# Tuning a minibinder against an ASCH domain-containing protein

The target is an ASCH domain-containing protein from Sphingomonadales.

Target sequence: MKEGLLLANNDVLISIEPRFYDSIVSGEKTVELRRRAPRIAPGSRIWLYCKSPVATISAVCELRDSETLPVSDLWRRHGKQLAITKSEFDVYLQNRREATALLLNEVQTLENPVGLAQARSMRLNFQPPQFFMRLHNGCKLTTHLEHAIS

Starting binder: SREKFELLTKVLFSRIAELEREGKPLSPDDLQTLDMLIQTIVFSPESEEFYKEMEKELEKMPPKFRKQVEEYLEERVEEYKEEIQ

A model of the two together, with the target as the first chain:
Amino acid sequence: MKEGLLLANNDVLISIEPRFYDSIVSGEKTVELRRRAPRIAPGSRIWLYCKSPVATISAVCELRDSETLPVSDLWRRHGKQLAITKSEFDVYLQNRREATALLLNEVQTLENPVGLAQARSMRLNFQPPQFFMRLHNGCKLTTHLEHAIS
Amino acid sequence: SREKFELLTKVLFSRIAELEREGKPLSPDDLQTLDMLIQTIVFSPESEEFYKEMEKELEKMPPKFRKQVEEYLEERVEEYKEEIQ
């Protein structure tokens, strides 16, 4: 059967600024804001790349749910969990009628964080995503990450 | 670089054609390579040139298989573009 050529994978890797990464790991930030809904199913694993200078994949969580709402409803409902100021929120979403909240669950830090050089040794052309990339089940990187949890 | 993109694209699509003839699925690592090439297309100032290079390889594929790859590519490009500021 040839249909397996383009099988979907639920794992994603997203890039997070160090300050927001710290907020996610501390539990202060449980909602990630996006201008449009990425195609990520609830229950999907989300691996977190902490951008330079940290430059490591060091945490994993689960997408609990995703909600696309009018901007004012997003702030009212989720503003405290976004870990940003109202001013930052307004600038990020200016001229938008709706945006998407990704509700994060089950955040864990990896016991064995994976640095950028290590990721490249498993995949020669690896580049950290600018905001996200899919990780396919069974590839060398994803398999290593699964072992890095504990 | 443009040369590296062209080489990886040709190698990947040659491997895809081989797997198709053998009735085998694309490996997870090959899918990962495809995703990274798509990121290069989306985020490069030379995106049209990179896209044309990938199209050359796609045109060599059987029509049904080409359609599957094109749909995958369109979905990934749209997802990446939606997050660009």

Every structure and binding outcome here is a computed prediction, and none has been measured.

## Helix 4 and the loop after helix 2

The first mutant changes binder tyrosine 72 to methionine and scores below the starting design, which remains the running best. Tyr72, on helix 4, rests against target Leu6, whereas the mutant has no reliable placement on the target. A flexible methionine may be a poor substitute for that broad, rigid ring.

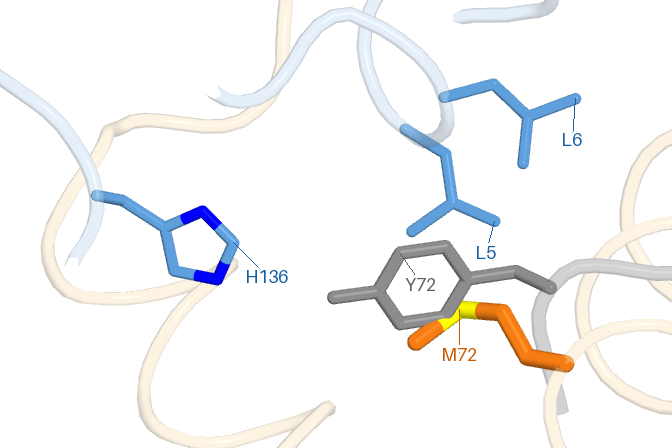
Tyrosine 72 to methionine near target Leu5, Leu6 and His136, with the old side chain gray, the new one orange and target residues blue. These views use one predicted model apiece and draw its polar contacts as dashes; the discussion ignores those that don't recur across predictions.

Changing glutamate 55 to glutamine and glutamate 83 to glutamine makes predicted binding stronger, and both mutations carry forward. Position 55, on helix 3, has no lasting target contact in either form. On helix 4, Gln83 gives up a salt bridge to target Arg34, keeps its contact with Phe131 and adds Phe132. A neutral amide plausibly suits this aromatic patch, though neither mutation is tested alone.

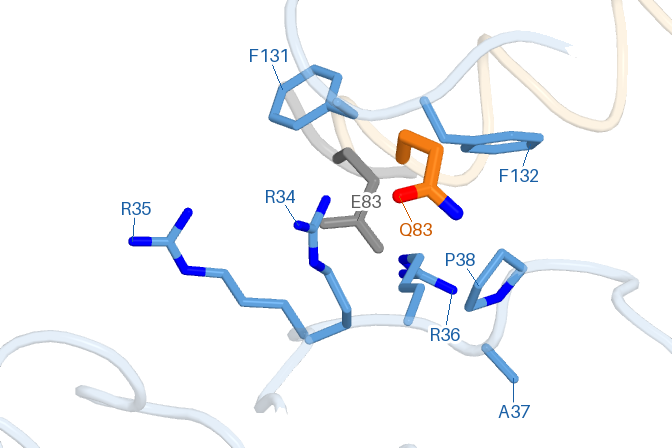
Glutamate 83 to glutamine, with target Arg34 through Pro38, Phe131 and Phe132.

The mutant with phenylalanine 43 to asparagine and tyrosine 80 to arginine scores far below the running best. Loop residue Phe43 lies against target Gln130 and Phe131, and binder Tyr80 against target Phe132. With both rings replaced by polar groups, the binding mode becomes uncertain. Either mutation could be responsible.

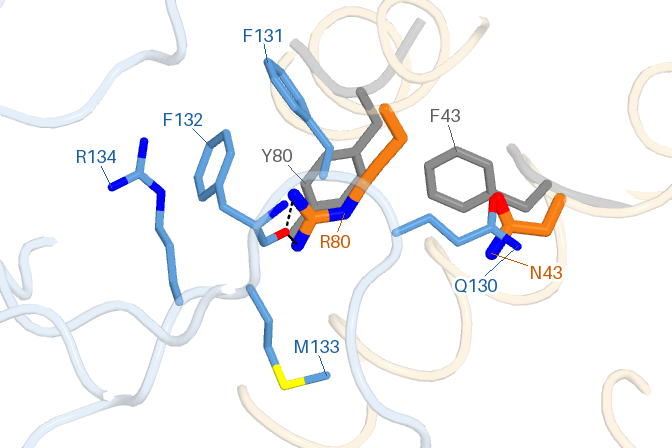
Tyrosine 80 to arginine and phenylalanine 43 to asparagine, beside target Gln130 through Arg134.

## The middle of helix 2

With aspartate 35 to glutamate, the binder is predicted to bind much more tightly, and this becomes the running best. Asp35 hydrogen-bonds to target His136, while Glu35 lies along target Met133 and Arg134. Binder Tyr72 now meets His136, and binder Gln39 and Tyr80 gain hydrogen bonds to the target backbone at Phe132 and Arg134, respectively. The charge is unchanged, so the extra methylene probably supplies reach that lets both helices settle against the target.

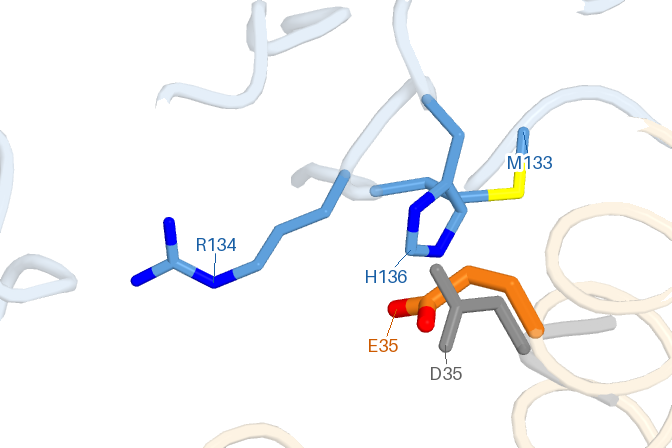
Aspartate 35 to glutamate, with target Met133, Arg134 and His136.

Predicted binding is weaker with leucine 31 to serine. Both side chains touch target His136, but binder Tyr72 loses its hydrogen bond and packing with that histidine, and binder Gln68 leaves target Leu5. Leucine's nonpolar bulk may support this cluster in a way that serine cannot.

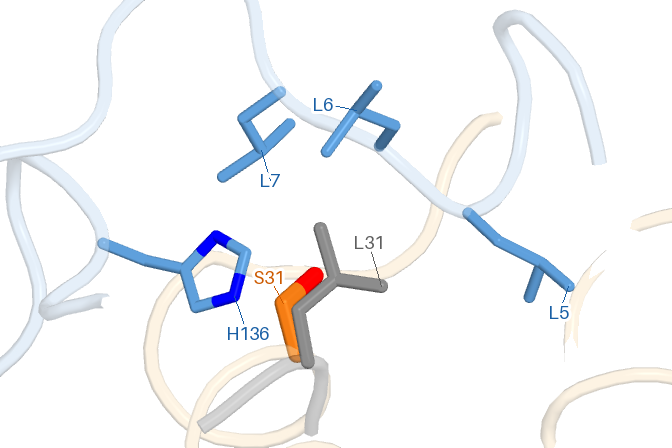
Leucine 31 to serine, near target Leu5, Leu6, Leu7 and His136.

Mutating glutamate 35 to tyrosine is predicted to destabilize the complex greatly. Glutamate's fit along target Met133 and Arg134 gives way to no dependable arrangement, which suggests that the ring is too bulky or that the acid matters.

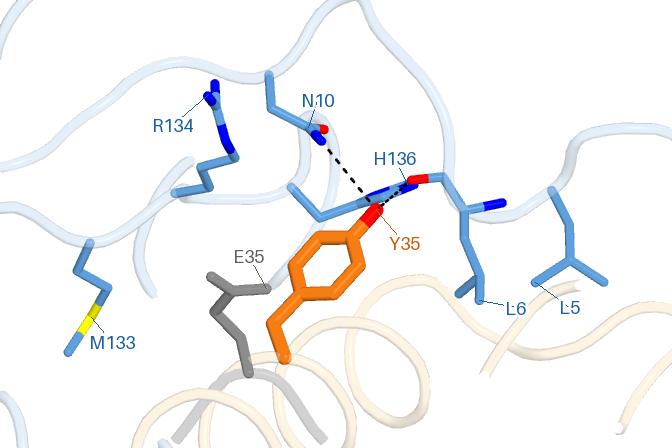
Glutamate 35 to tyrosine, among target Leu5, Leu6, Asn10, Met133, Arg134 and His136.

Pairing leucine 26 to phenylalanine with glutamate 35 to phenylalanine gives a mutant that scores far below the running best. Loop residue Leu26 touches target Leu5 beforehand, but the mutant cannot be placed with confidence. The result fits a dislike of rings at position 35, although position 26 may contribute.

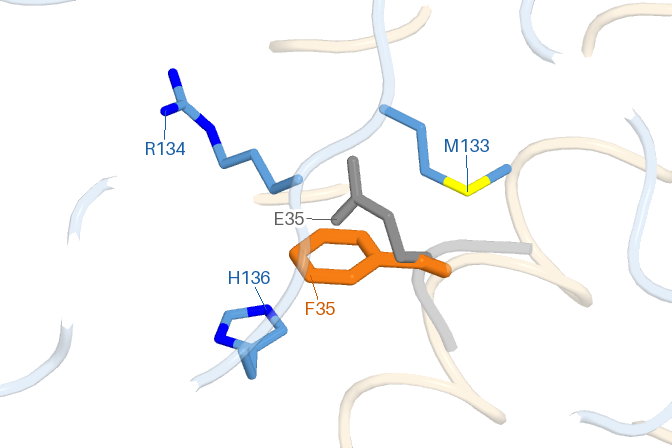
Glutamate 35 to phenylalanine, beside target Met133, Arg134 and His136.

## Helix 4 and the target's arginines

The mutant carrying glutamate 82 to aspartate and glutamine 83 to lysine is predicted to bind more weakly. Position 82 only grazes the target either way. Gln83 hydrogen-bonds to the backbone of target Arg36 and sits against Phe131 and Phe132, whereas Lys83 merely brushes Arg36. Lost packing and a positive charge near arginine are plausible causes, but the mutations cannot be separated.

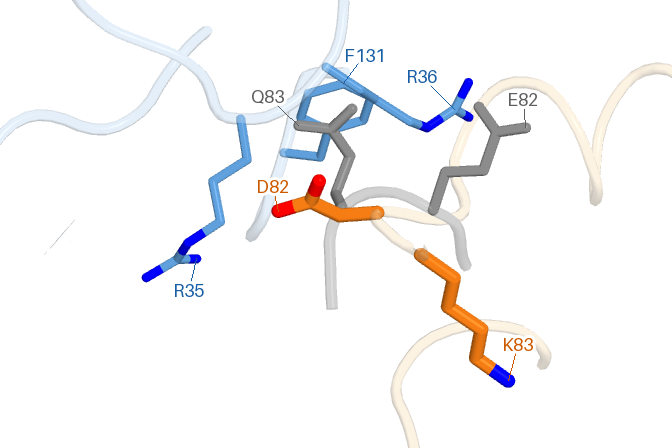
Glutamine 83 to lysine and glutamate 82 to aspartate near target Arg35, Arg36 and Phe131, with the old binder overlaid on the new pose.

Combining glutamate 71 to phenylalanine with glutamate 79 to asparagine makes predicted binding much weaker. Neither residue at 71 steadily engages the target. Glu79 forms a salt bridge with target Arg134 and touches Phe132, while the shorter, neutral Asn79 hydrogen-bonds to target Arg39 instead. Losing the charge pair may explain the drop, though an effect from position 71 remains possible.

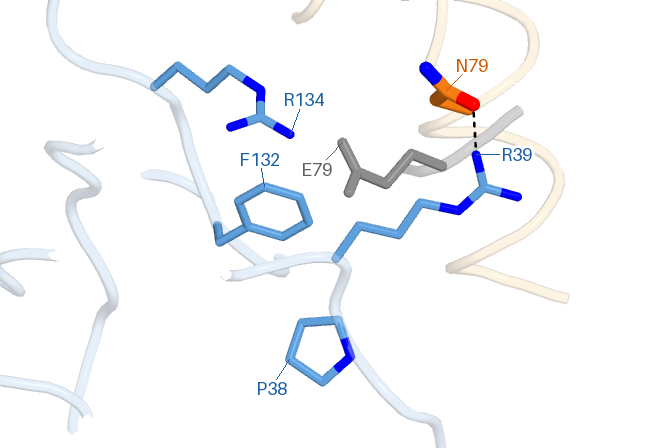
Glutamate 79 to asparagine, with target Pro38, Arg39, Phe132 and Arg134.

## Helix 1 and the face of helix 2

Lysine 4 to glutamine leaves predicted binding about the same, so the running best keeps lysine. Lys4 only skims target Asn125 and Gln4 makes no persistent contact, so there seems little to lose.

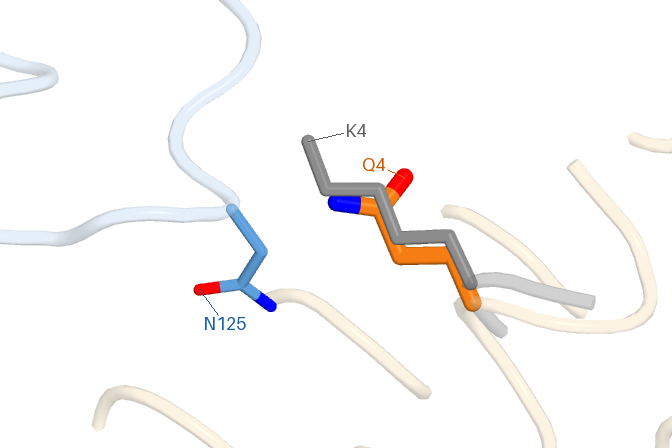
Lysine 4 to glutamine, near target Asn125.

Glutamine 32 to valine scores below the running best. Valine preserves the packing against target Leu135, His136 and Cys139, but its side chain cannot reproduce glutamine's hydrogen bonds to the backbone of Arg134 and His136. Those bonds probably hold helix 2 in register.

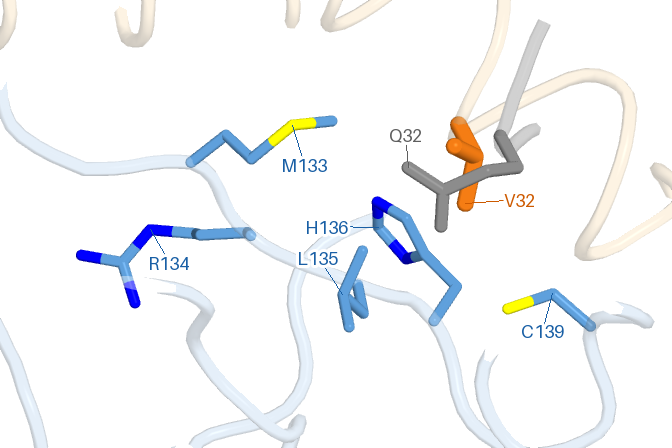
Glutamine 32 to valine, with target Met133 through His136 and Cys139.

Together, methionine 36 to tyrosine and phenylalanine 43 to glutamine are predicted to destabilize the complex severely. Met36 nestles against target Phe126 and Met133, and binder Phe43 against target Gln130 and Phe131, but the mutant finds no convincing binding mode. A stiff ring may not fit where methionine bends, though the loop mutation clouds that inference.

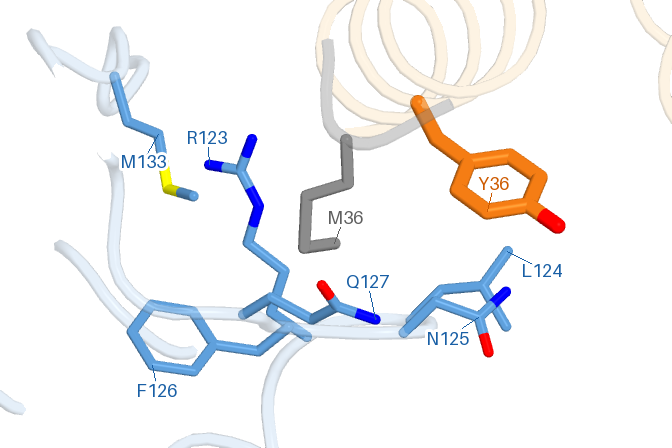
Methionine 36 to tyrosine, beside target Arg123 through Gln127 and Met133.

Predicted binding is far weaker after changing glutamine 39 to leucine. Gln39 hydrogen-bonds to the backbone of target Phe132 and touches Met133, and with leucine the binder's position is unresolved. Since the side chains are similar in size, the missing amide is the likely cause.

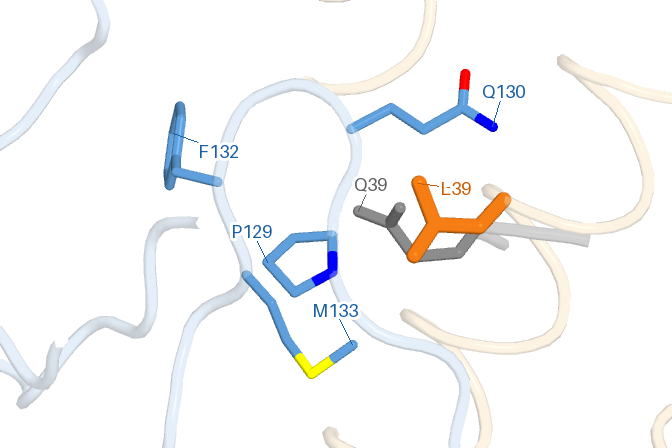
Glutamine 39 to leucine, near target Pro129, Gln130, Phe132 and Met133.

## Around the rim of the interface

The glutamine 68 to leucine mutant is predicted to bind much more weakly. This helix 4 position shifts from target Leu5 to Lys2. Meanwhile, binder Tyr72 loses its hydrogen bond to target His136, and binder Glu35 and Met36 lose packing against target Arg134 and Met133, respectively. New contacts at the target's N terminus seem to come at the expense of central ones.

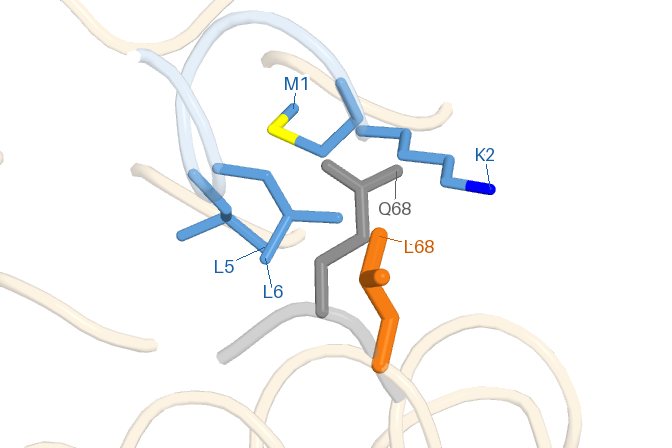
Glutamine 68 to leucine, with target Met1, Lys2, Leu5 and Leu6.

With lysine 4 to leucine, the mutant scores below the running best. Leu4 makes fuller contact with target Asn125, but binder Leu26, Met36 and Tyr72 part from target Leu5, Met133 and Leu6, respectively. The local gain may pull the binder out of its seat.

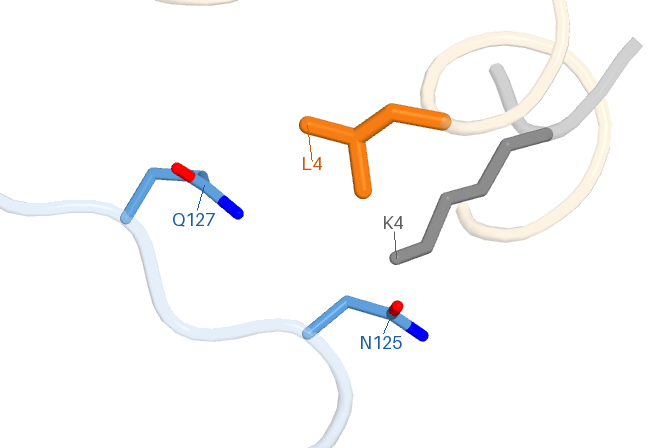
Lysine 4 to leucine near target Asn125 and Gln127, with the old binder overlaid on the new pose.

Phenylalanine 43 to proline is predicted to stabilize the complex and joins the running best. Proline gives up the ring's packing against target Gln130 and Phe131, only grazing Gln130, so local contacts do not explain the gain. On helix 1, the Lys4 backbone gains a hydrogen bond to target Asn125, and binder Leu7 meets target Leu124, although some contacts with target Leu5 and His136 disappear. Proline may restrain the loop in a shape that favors this seating.

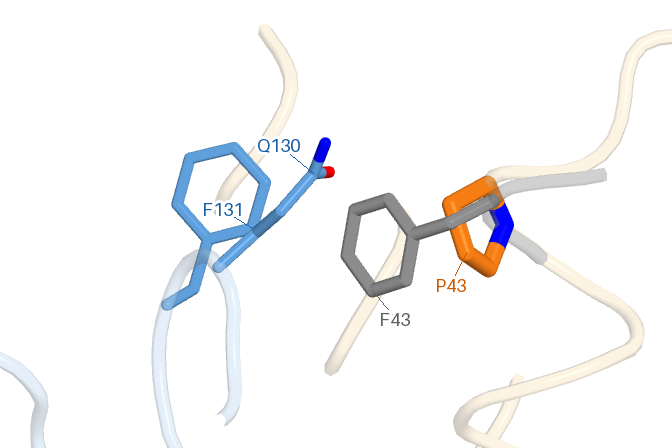
Phenylalanine 43 to proline, beside target Gln130 and Phe131.

## The whole interface

The best design overall scores far above the start and has a confidently predicted interface. It carries aspartate 35 to glutamate, phenylalanine 43 to proline, glutamate 55 to glutamine and glutamate 83 to glutamine.

Final binder: SREKFELLTKVLFSRIAELEREGKPLSPDDLQTLEMLIQTIVPSPESEEFYKEMQKELEKMPPKFRKQVEEYLEERVEEYKEQIQ

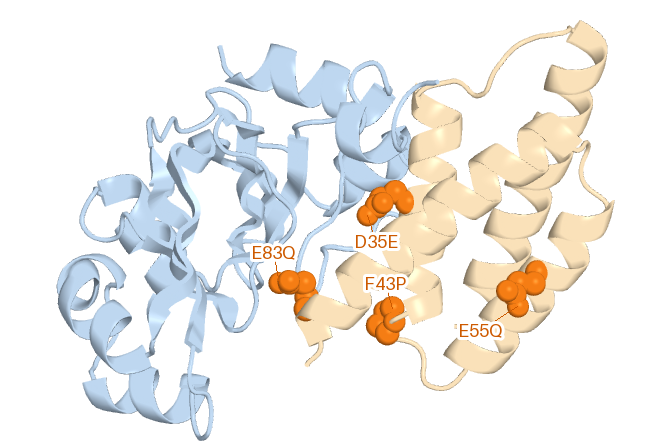
The final complex, with the target pale blue, the binder pale orange and side chains that differ from the start as orange spheres.

The predictions favor a binder that engages target Phe131 through His136 with both packing and hydrogen bonds to the backbone. On binder helix 2, that means glutamines at 32 and 39, glutamate at 35, leucine at 31 and possibly a flexible methionine at 36. On helix 4, they favor glutamine at 68 and tyrosine at 72, whose ring meets target Leu5, Leu6 and His136. Paired mutations suggest, less firmly, an acid at binder position 79 facing target Arg134, an aromatic at 80 and a neutral amide at 83. Loop position 43 needs no aromatic ring when proline takes its place.

The predictions argue against rings at 35, nonpolar replacements for the glutamines at 32, 39 and 68, and extra packing at the rim that costs contacts in the center.